# Substitutions in a minibinder against a RelE/ParE family toxin

The target was a RelE/ParE family toxin from a type II toxin-antitoxin system of an unclassified Mesorhizobium, possibly a single domain of the protein.

Target sequence: MEHEVVFHPQAKVELEELYEHISERASPAIAWSFVAGIRDHCRSLSTFPARGTERTEIKPGLRIVGYRRTVSIAFAVENERVLILGIFYGGRNITPELFEERR

Starting minibinder, 83 residues: GQEHESDNISIKELRAMLKKLAKQIKAKKKEKAKTKDGEEKEEIQREINELKVFYQAVKDAKDEKIRAAKAAGGAAGLALLNQ

Predicted starting complex, target first:
Amino acid sequence: MEHEVVFHPQAKVELEELYEHISERASPAIAWSFVAGIRDHCRSLSTFPARGTERTEIKPGLRIVGYRRTVSIAFAVENERVLILGIFYGGRNITPELFEERR
Amino acid sequence: GQEHESDNISIKELRAMLKKLAKQIKAKKKEKAKTKDGEEKEEIQREINELKVFYQAVKDAKDEKIRAAKAAGGAAGLALLNQ
Repeated sequence: MEHEVVFHPQAKVELEELYEHISERASPAIAWSFVAGIRDHCRSLSTFPARGTERTEIKPGLRIVGYRRTVSIAFAVENERVLILGIFYGGRNITPELFEERR
Repeated sequence: GQEHESDNISIKELRAMLKKLAKQIKAKKKEKAKTKDGEEKEEIQREINELKVFYQAVKDAKDEKIRAAKAAGGAAGLALLNQ
């Protein structure tokens, strides 16, 4: 069974912020390619969503998978979809407060 | 599509960017080692982690250009690899 991969609005904002950050330090082309890689990695969860580490202490049902050892992707697996709840980088602390209104 | 990227950063330029970033990471690690305050050490570590994000993004771009150059092959591919 394939799951639909859906991005929470806050995860989209985090991707946009990462794009801008890399674009400023490197280039728009490099930023676009890196962010596209993150999106592709998220989409791969459609066929095998039980990946990553469960972090129930942060939020029930939350899983975290890494990308390139530099980015953490927080997601939840629902009936027929995977909800991408957040995109975090640079060792940012992933706390319960980040997810209080992400569902 | 045939959308053209807005920049033409060569493999040689990407390698130079990686060398500069590696130097910056090394310098920050030395700064962290000299720092005694725990909160200051954590901030330096976050800066290191951020530099590693930039490094990885540039490295991925370089690796992709190398793959594309090898797929092109011949004299065209060699020229791309030497840019």

The site on the target comprised a helical surface from Leu18 to Phe34, the strand residues Tyr67 and Thr70, and loop residues including Arg68, Tyr89 and Gly90. The binder met it mainly through its second helix, with further contacts from its first helix and N-terminal loop. All structures and binding effects described here were computed, and none has been checked by experiment.

The starting design was the first baseline, and each candidate was built from and compared with the baseline of the time.

## The helical face around target His21 and Arg25

With Met17→Ala + Glu50→Tyr, computed binding went down sharply. Binder Met17 had rested against target Ala26, and binder Glu50 had hydrogen-bonded to target His21. The candidate could not be placed reliably on the target, leaving it unclear whether the shortened side chain or the new ring was responsible.

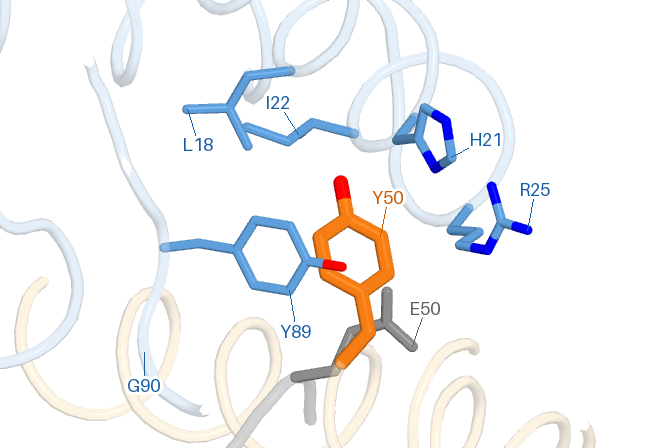
Glu50→Tyr near target His21, Arg25 and Tyr89, with the old side chain in gray, the new one in orange and target residues in blue. Here and below, any dashes link polar atoms that lie close in one sampled model; a bond that most other predictions lack is treated as absent in the text.

His4→Pro + Phe54→Glu outperformed the baseline in silico, and both substitutions were carried forward. In the binder's loop, His4 had made no stable contact, whereas Pro4 lay against target Pro28 and Trp32. In its second helix, Phe54 had covered target His21, Ile22 and Arg25, while Glu54 gave up some of that packing for a salt bridge to Arg25. The ring contact and the charge pairing were both plausible sources of the gain.

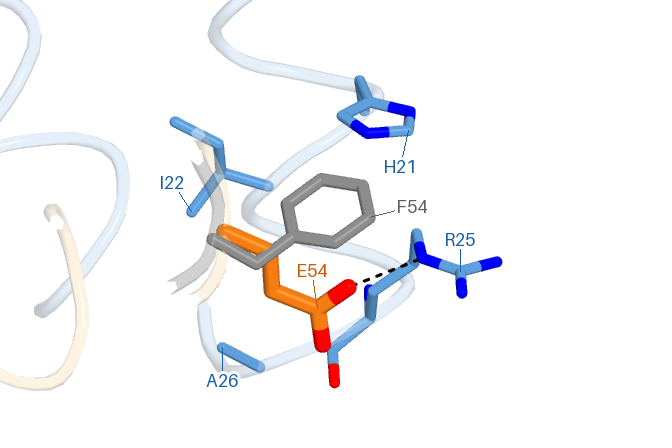
Phe54→Glu with target His21, Ile22, Arg25 and Ala26.

## The patch around target Phe34

Ala57→Gly + Asp60→Glu underperformed by a wide margin in silico. The methyl group of binder Ala57 had fitted against target Ile22 and Phe34, but glycine only grazed Ile30 and Phe34. Binder Glu60 kept the salt bridge to target Arg68, reached Phe34 and hydrogen-bonded to Tyr67. Since position 60 gained contacts, the likelier cause was glycine, which removed nonpolar packing and also tends to destabilize helices.

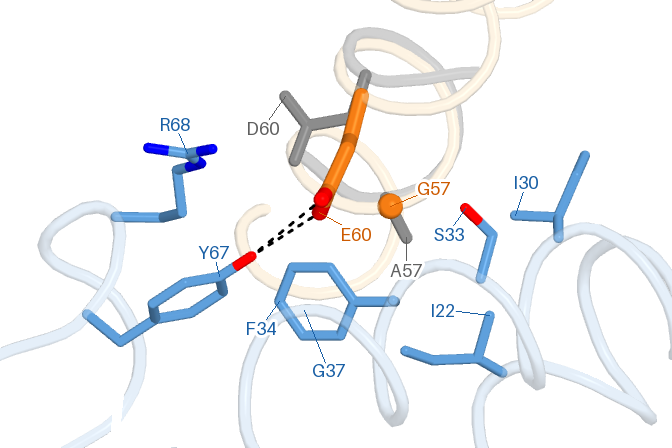
Asp60→Glu and Ala57→Gly with target Ile22, Phe34, Tyr67 and Arg68.

Computed binding fell steeply for Leu51→Asn + Ala57→Phe. No dependable complex emerged. Binder Leu51 had only brushed target Arg25, whereas Ala57 sat directly against target Ile22 and Phe34, where a phenyl ring may have had no room.

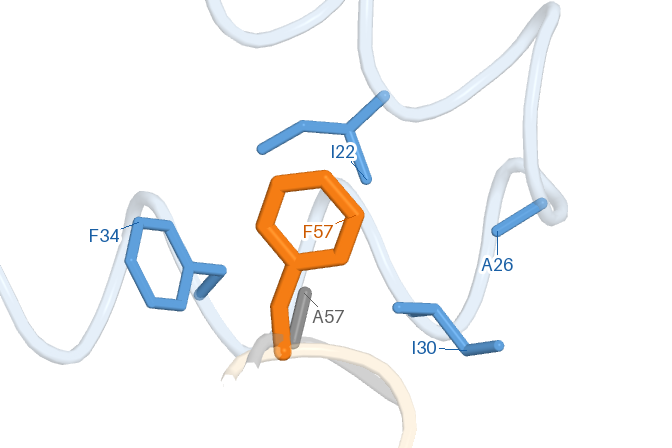
Ala57→Phe with target Ile22, Ala26, Ile30 and Phe34.

Glu3→Lys + Gln56→Thr left computed binding essentially unchanged, and the baseline was retained. Binder residue 3 stayed against target Trp32 despite the charge reversal. Binder Gln56 had spanned target Phe34, Arg68 and Thr70, and the shorter threonine lost Thr70 at no evident cost.

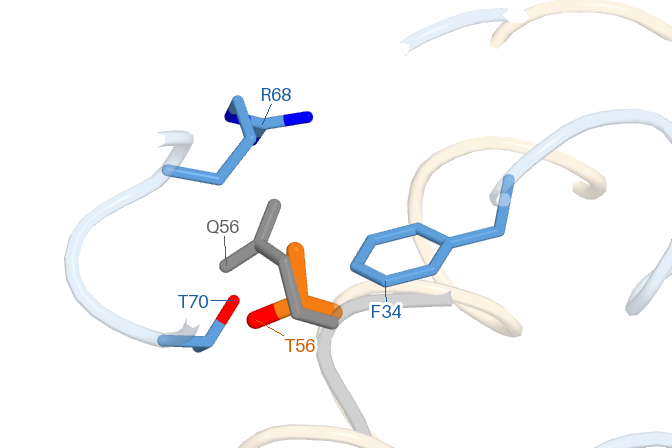
Gln56→Thr with target Phe34, Arg68 and Thr70.

The candidate carrying Asn49→Phe + Val53→Phe fared far worse in silico. Binder Asn49 had lain against target Gly90, and binder Val53 had nestled among target Ile22, Phe34, Thr70 and Tyr89. With aromatic rings on these successive helical turns, the binding arrangement became uncertain. Crowding at either position could explain this.

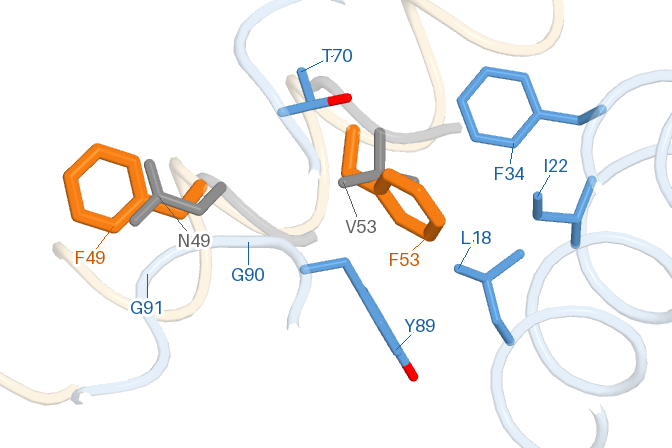
Val53→Phe and Asn49→Phe with target Ile22, Phe34, Thr70, Tyr89 and Gly90.

## The second helix between target Arg25 and Tyr89

Arg46→Ser + Glu54→Trp brought a large drop in computed binding. Binder Ser46 lost the faint contact that arginine had made with target Gly90. Binder Trp54 lay against target Ile22 and Arg25 but could not form the glutamate's salt bridge, suggesting that nonpolar surface was a poor replacement for charge here.

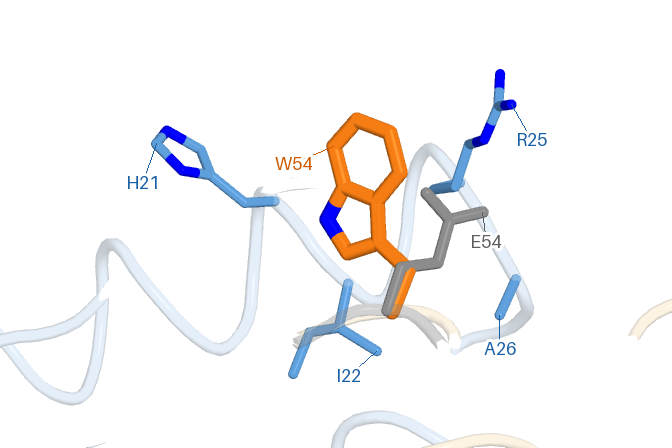
Glu54→Trp with target His21, Ile22, Arg25 and Ala26.

Glu50→Leu + Val58→Leu performed on a par with the baseline in silico and was not adopted. In the baseline, binder Glu50 leaned on target Tyr89, and leucine kept that contact while adding His21. Binder Val58 had skimmed target Ala26 and Ile30, whereas Leu58 settled against Ala26. Binder Asp7 also packed against target Ser27, yet the added contacts yielded no net benefit.

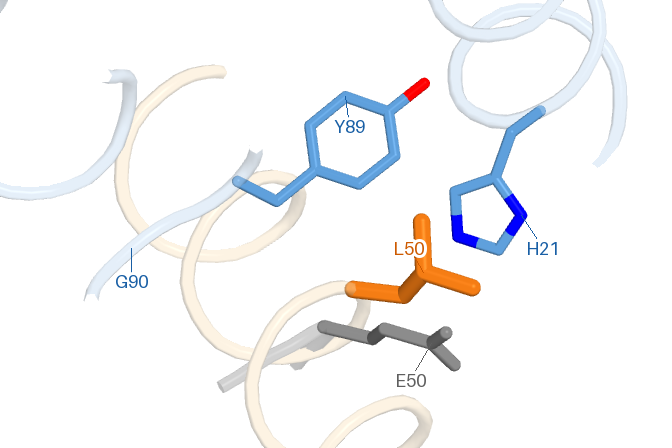
Glu50→Leu with target His21, Tyr89 and Gly90.

Computed binding went far down with Glu3→Phe + Val53→Ser. Binder residue 3 remained against target Trp32, but Ser53 made only glancing contacts in the pocket that valine had occupied, and it lost target Ile22 altogether. Elsewhere, binder Val58 gained packing with target Ile30, and binder Asp7 lost its hydrogen bond to target Ser27. A small polar group in a largely nonpolar pocket was the most probable cause.

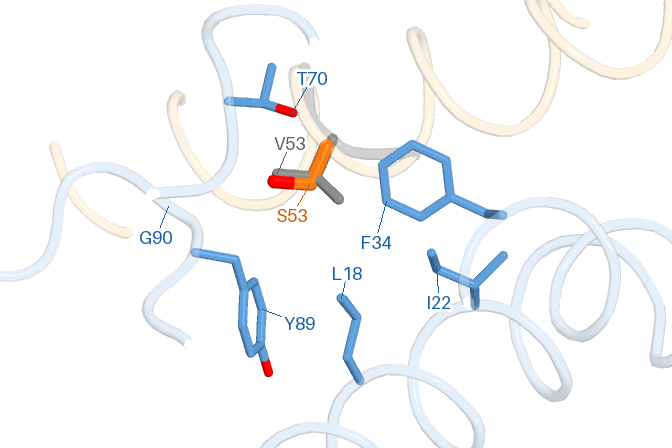
Val53→Ser with target Ile22, Phe34, Thr70 and Tyr89.

## The N-terminal loop and scattered helix positions

Gln2→Glu + Glu3→Asn made no appreciable difference to computed binding, so the baseline stood. Before and after, binder residue 2 grazed target Trp32 and residue 3 rested on it. This contact appeared to depend little on which residue carried the charge.

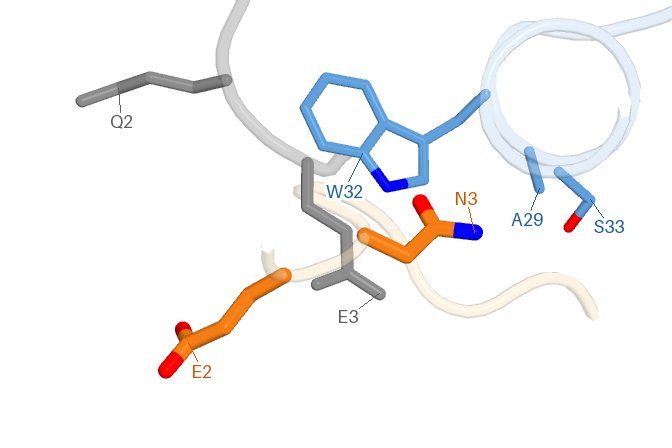
Glu3→Asn and Gln2→Glu with target Ala29, Trp32 and Ser33.

Glu50→Ser + Ala57→Phe underperformed severely in silico. The substitutions replaced the binder side chains facing target Tyr89 and the target's Ile22–Phe34 patch, respectively, and no credible pose was obtained. Phe57 had now given this result with different partner substitutions, strengthening the inference that the ring did not fit.

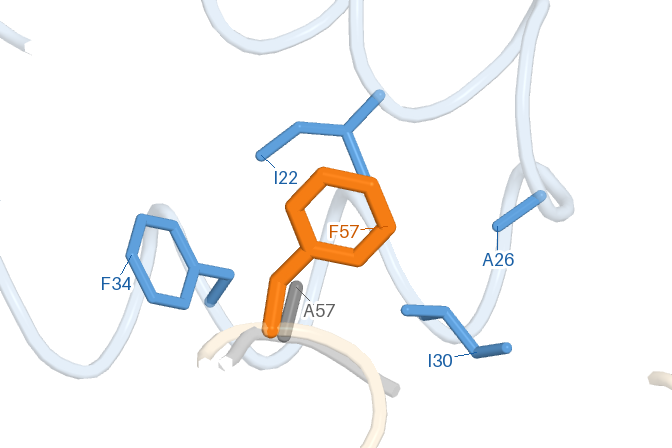
Ala57→Phe with target Ile22, Ala26, Ile30 and Phe34.

For Glu3→Gly + Asp7→Pro, computed binding went down. Binder Gly3 retained only a trace of the contact with target Trp32. Binder Pro7 still met target Ala29 but lacked the aspartate's hydrogen bond to Ser27. Either loss could have loosened the loop, and new packing between binder Val58 and target Ile30 did not compensate.

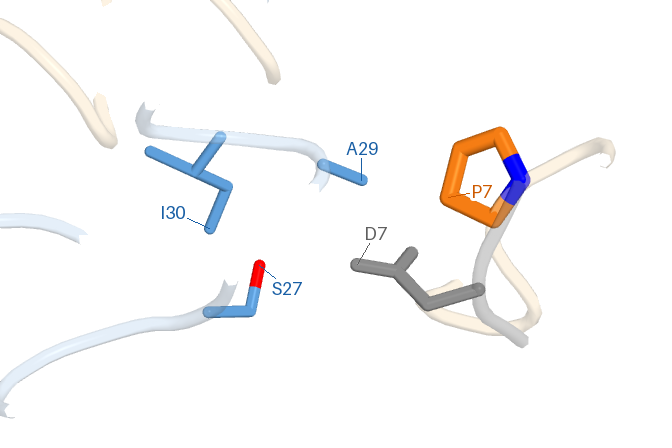
Asp7→Pro with target Ser27, Ala29 and Ile30.

Asp7→Asn + Glu54→His also underperformed in silico. Binder Asn7 stayed on target Ala29 without hydrogen-bonding to Ser27. Binder His54 hydrogen-bonded to target His21 and lay against Ile22 and Arg25, but the salt bridge was gone. Both substitutions removed a carboxylate, and either could have accounted for the decline.

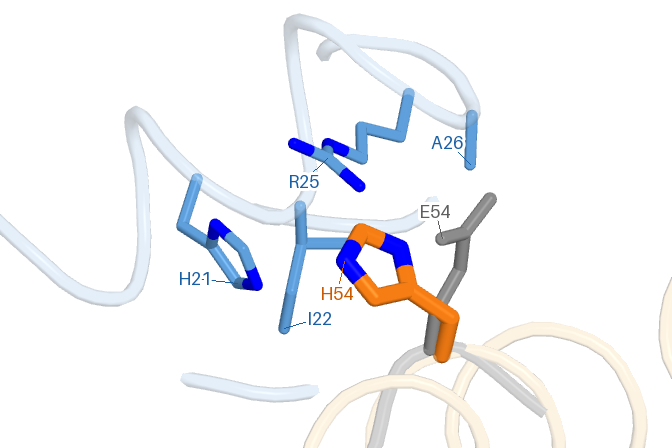
Glu54→His with target His21, Ile22, Arg25 and Ala26.

Computed binding held level with Gly1→Pro + Lys52→Tyr, and neither was kept. Binder residues 1 and 52 remained at the fringes of target Trp32 and Thr70, respectively, probably too peripheral to matter. Binder Gln56 lost its packing against Thr70, again without apparent penalty.

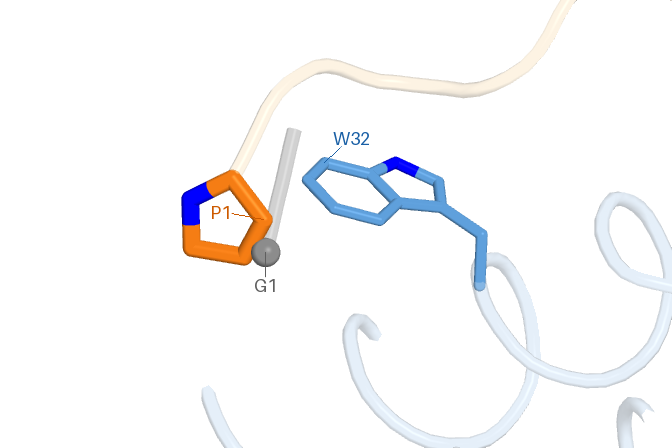
Gly1→Pro beside target Trp32.

## The second helix from target Arg68 to Ile30 and Tyr89

Glu5→Ala + Asp60→Trp lowered computed binding. Binder residue 5 only brushed target Ala29 in either form. Binder Trp60 spread over target Ser33, Phe34, Gly37 and Arg68 and hydrogen-bonded to the side chain and backbone of Ser33. Binder Met17 also reached target Ile30, while binder Glu50 gained a hydrogen bond to target His21 and a salt bridge to Arg92. However, target Arg68 lost both its salt bridge to binder residue 60 and its packing with binder Gln56, which may have outweighed those additions.

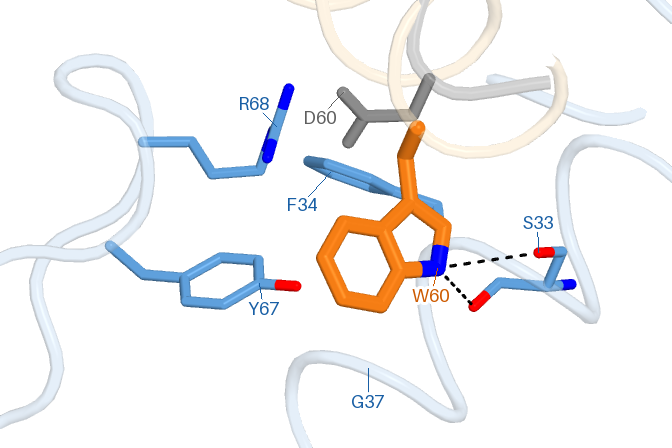
Asp60→Trp with target Ser33, Phe34, Gly37 and Arg68.

Gln56→His + Val58→Trp fell far short of the baseline in silico. Binder His56 kept target Arg68 and Thr70 but lost Phe34, while Trp58 pressed on target Ala26 and Ile30, which valine had only skimmed. Binder Asp60 gained a hydrogen bond to target Tyr67, but binder Asp7 lost its bond to target Ser27 and binder Met17 left target Ala26. The bulky indole may have displaced these neighboring contacts, although the histidine could also have contributed.

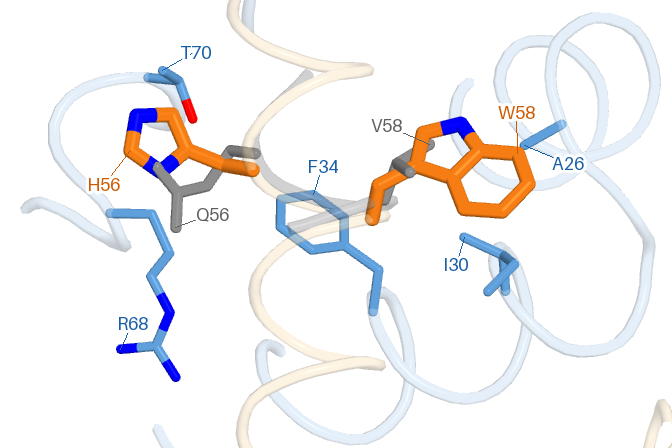
Gln56→His and Val58→Trp with target Ala26, Ile30, Phe34, Arg68 and Thr70.

With Glu3→Asn + Ala61→Phe, computed binding went up, and this candidate became the baseline. Binder Asn3 maintained the contact with target Trp32. Binder Ala61 had reached only target Ile30, whereas Phe61 covered Ala29, Ile30 and Ser33, and binder Val58 now packed against Ile30 too. Because Asn3 had been part of an earlier neutral candidate, the wider coverage by the ring was the likelier source of improvement.

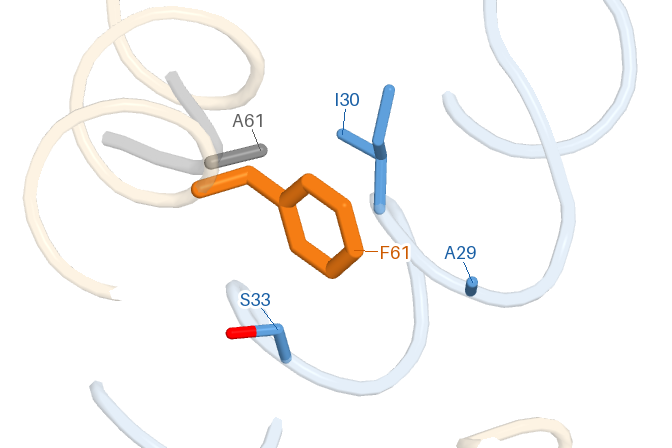
Ala61→Phe with target Ala29, Ile30 and Ser33.

Glu54→Gln + Phe61→Ile underperformed the new baseline heavily in silico. Binder Gln54 lay against target Ile22 and Arg25 and hydrogen-bonded to the His21 backbone, but its neutral amide could not form a salt bridge. Binder Ile61 kept target Ile30 and Ser33 while losing Ala29, and binder Gln56 slipped off target Thr70. The lost charge and the reduced coverage may both have contributed.

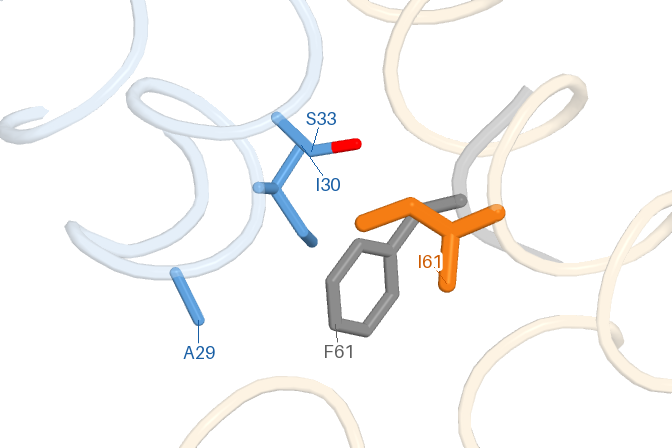
Phe61→Ile with target Ala29, Ile30 and Ser33.

Asn3→Leu + Val53→Leu roughly matched the baseline in computed binding and was not carried forward. Binder Leu3 no longer held steadily to target Trp32. Binder Leu53 kept target Thr70 and Tyr89 and exchanged Ile22 for Leu18 and Phe34, suggesting that the pocket could accept a slightly larger aliphatic group.

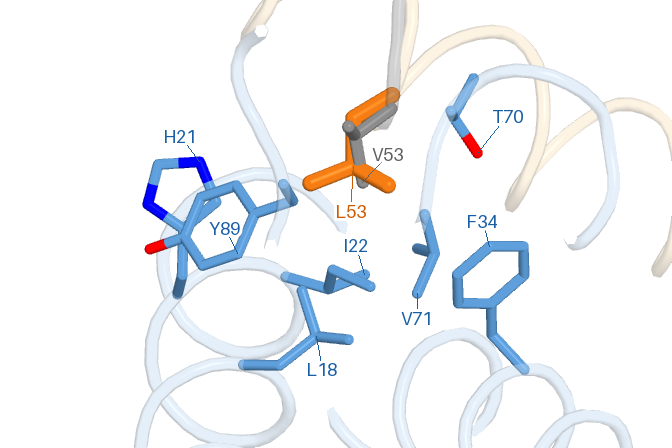
Val53→Leu with target Leu18, Ile22, Phe34, Thr70 and Tyr89.

## The interface as a whole

The best design carried Glu3→Asn + His4→Pro + Phe54→Glu + Ala61→Phe. It far outperformed the starting design in silico, and its interface was predicted with confidence.

Final sequence: GQNPESDNISIKELRAMLKKLAKQIKAKKKEKAKTKDGEEKEEIQREINELKVEYQAVKDFKDEKIRAAKAAGGAAGLALLNQ

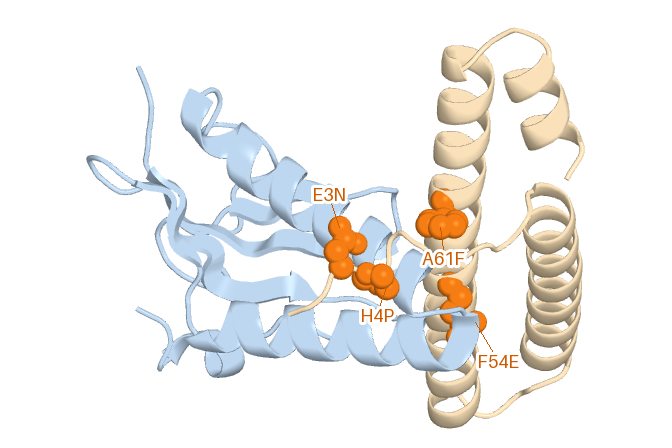
The final complex, with the target in pale blue, the binder in pale orange and side chains that differ from the start as orange spheres.

The predictions favored a binder helix with a compact nonpolar center: valine or leucine at position 53, in the pocket by target Thr70 and Tyr89, and alanine at 57, against target Ile22 and Phe34. On the flanks they favored acidic side chains, with binder Glu54 pairing with target Arg25 and binder Asp60 with target Arg68. A large ring was suited to binder position 61, where phenylalanine covered target Ala29, Ile30 and Ser33. In the binder's loop, Pro4 against target Pro28 and Trp32 and Asp7 by target Ala29 were the preferred choices, while positions 1 to 3 appeared comparatively tolerant.

The predictions argued against phenylalanine or serine at binder position 53, glycine or phenylalanine at 57, tryptophan at 58, and loss of the negative charge at 54 or 60. Because substitutions were made in pairs, these individual preferences remained inferences. Overall, matching side-chain size and charge to each patch appeared to do more for computed binding than simply adding contacts.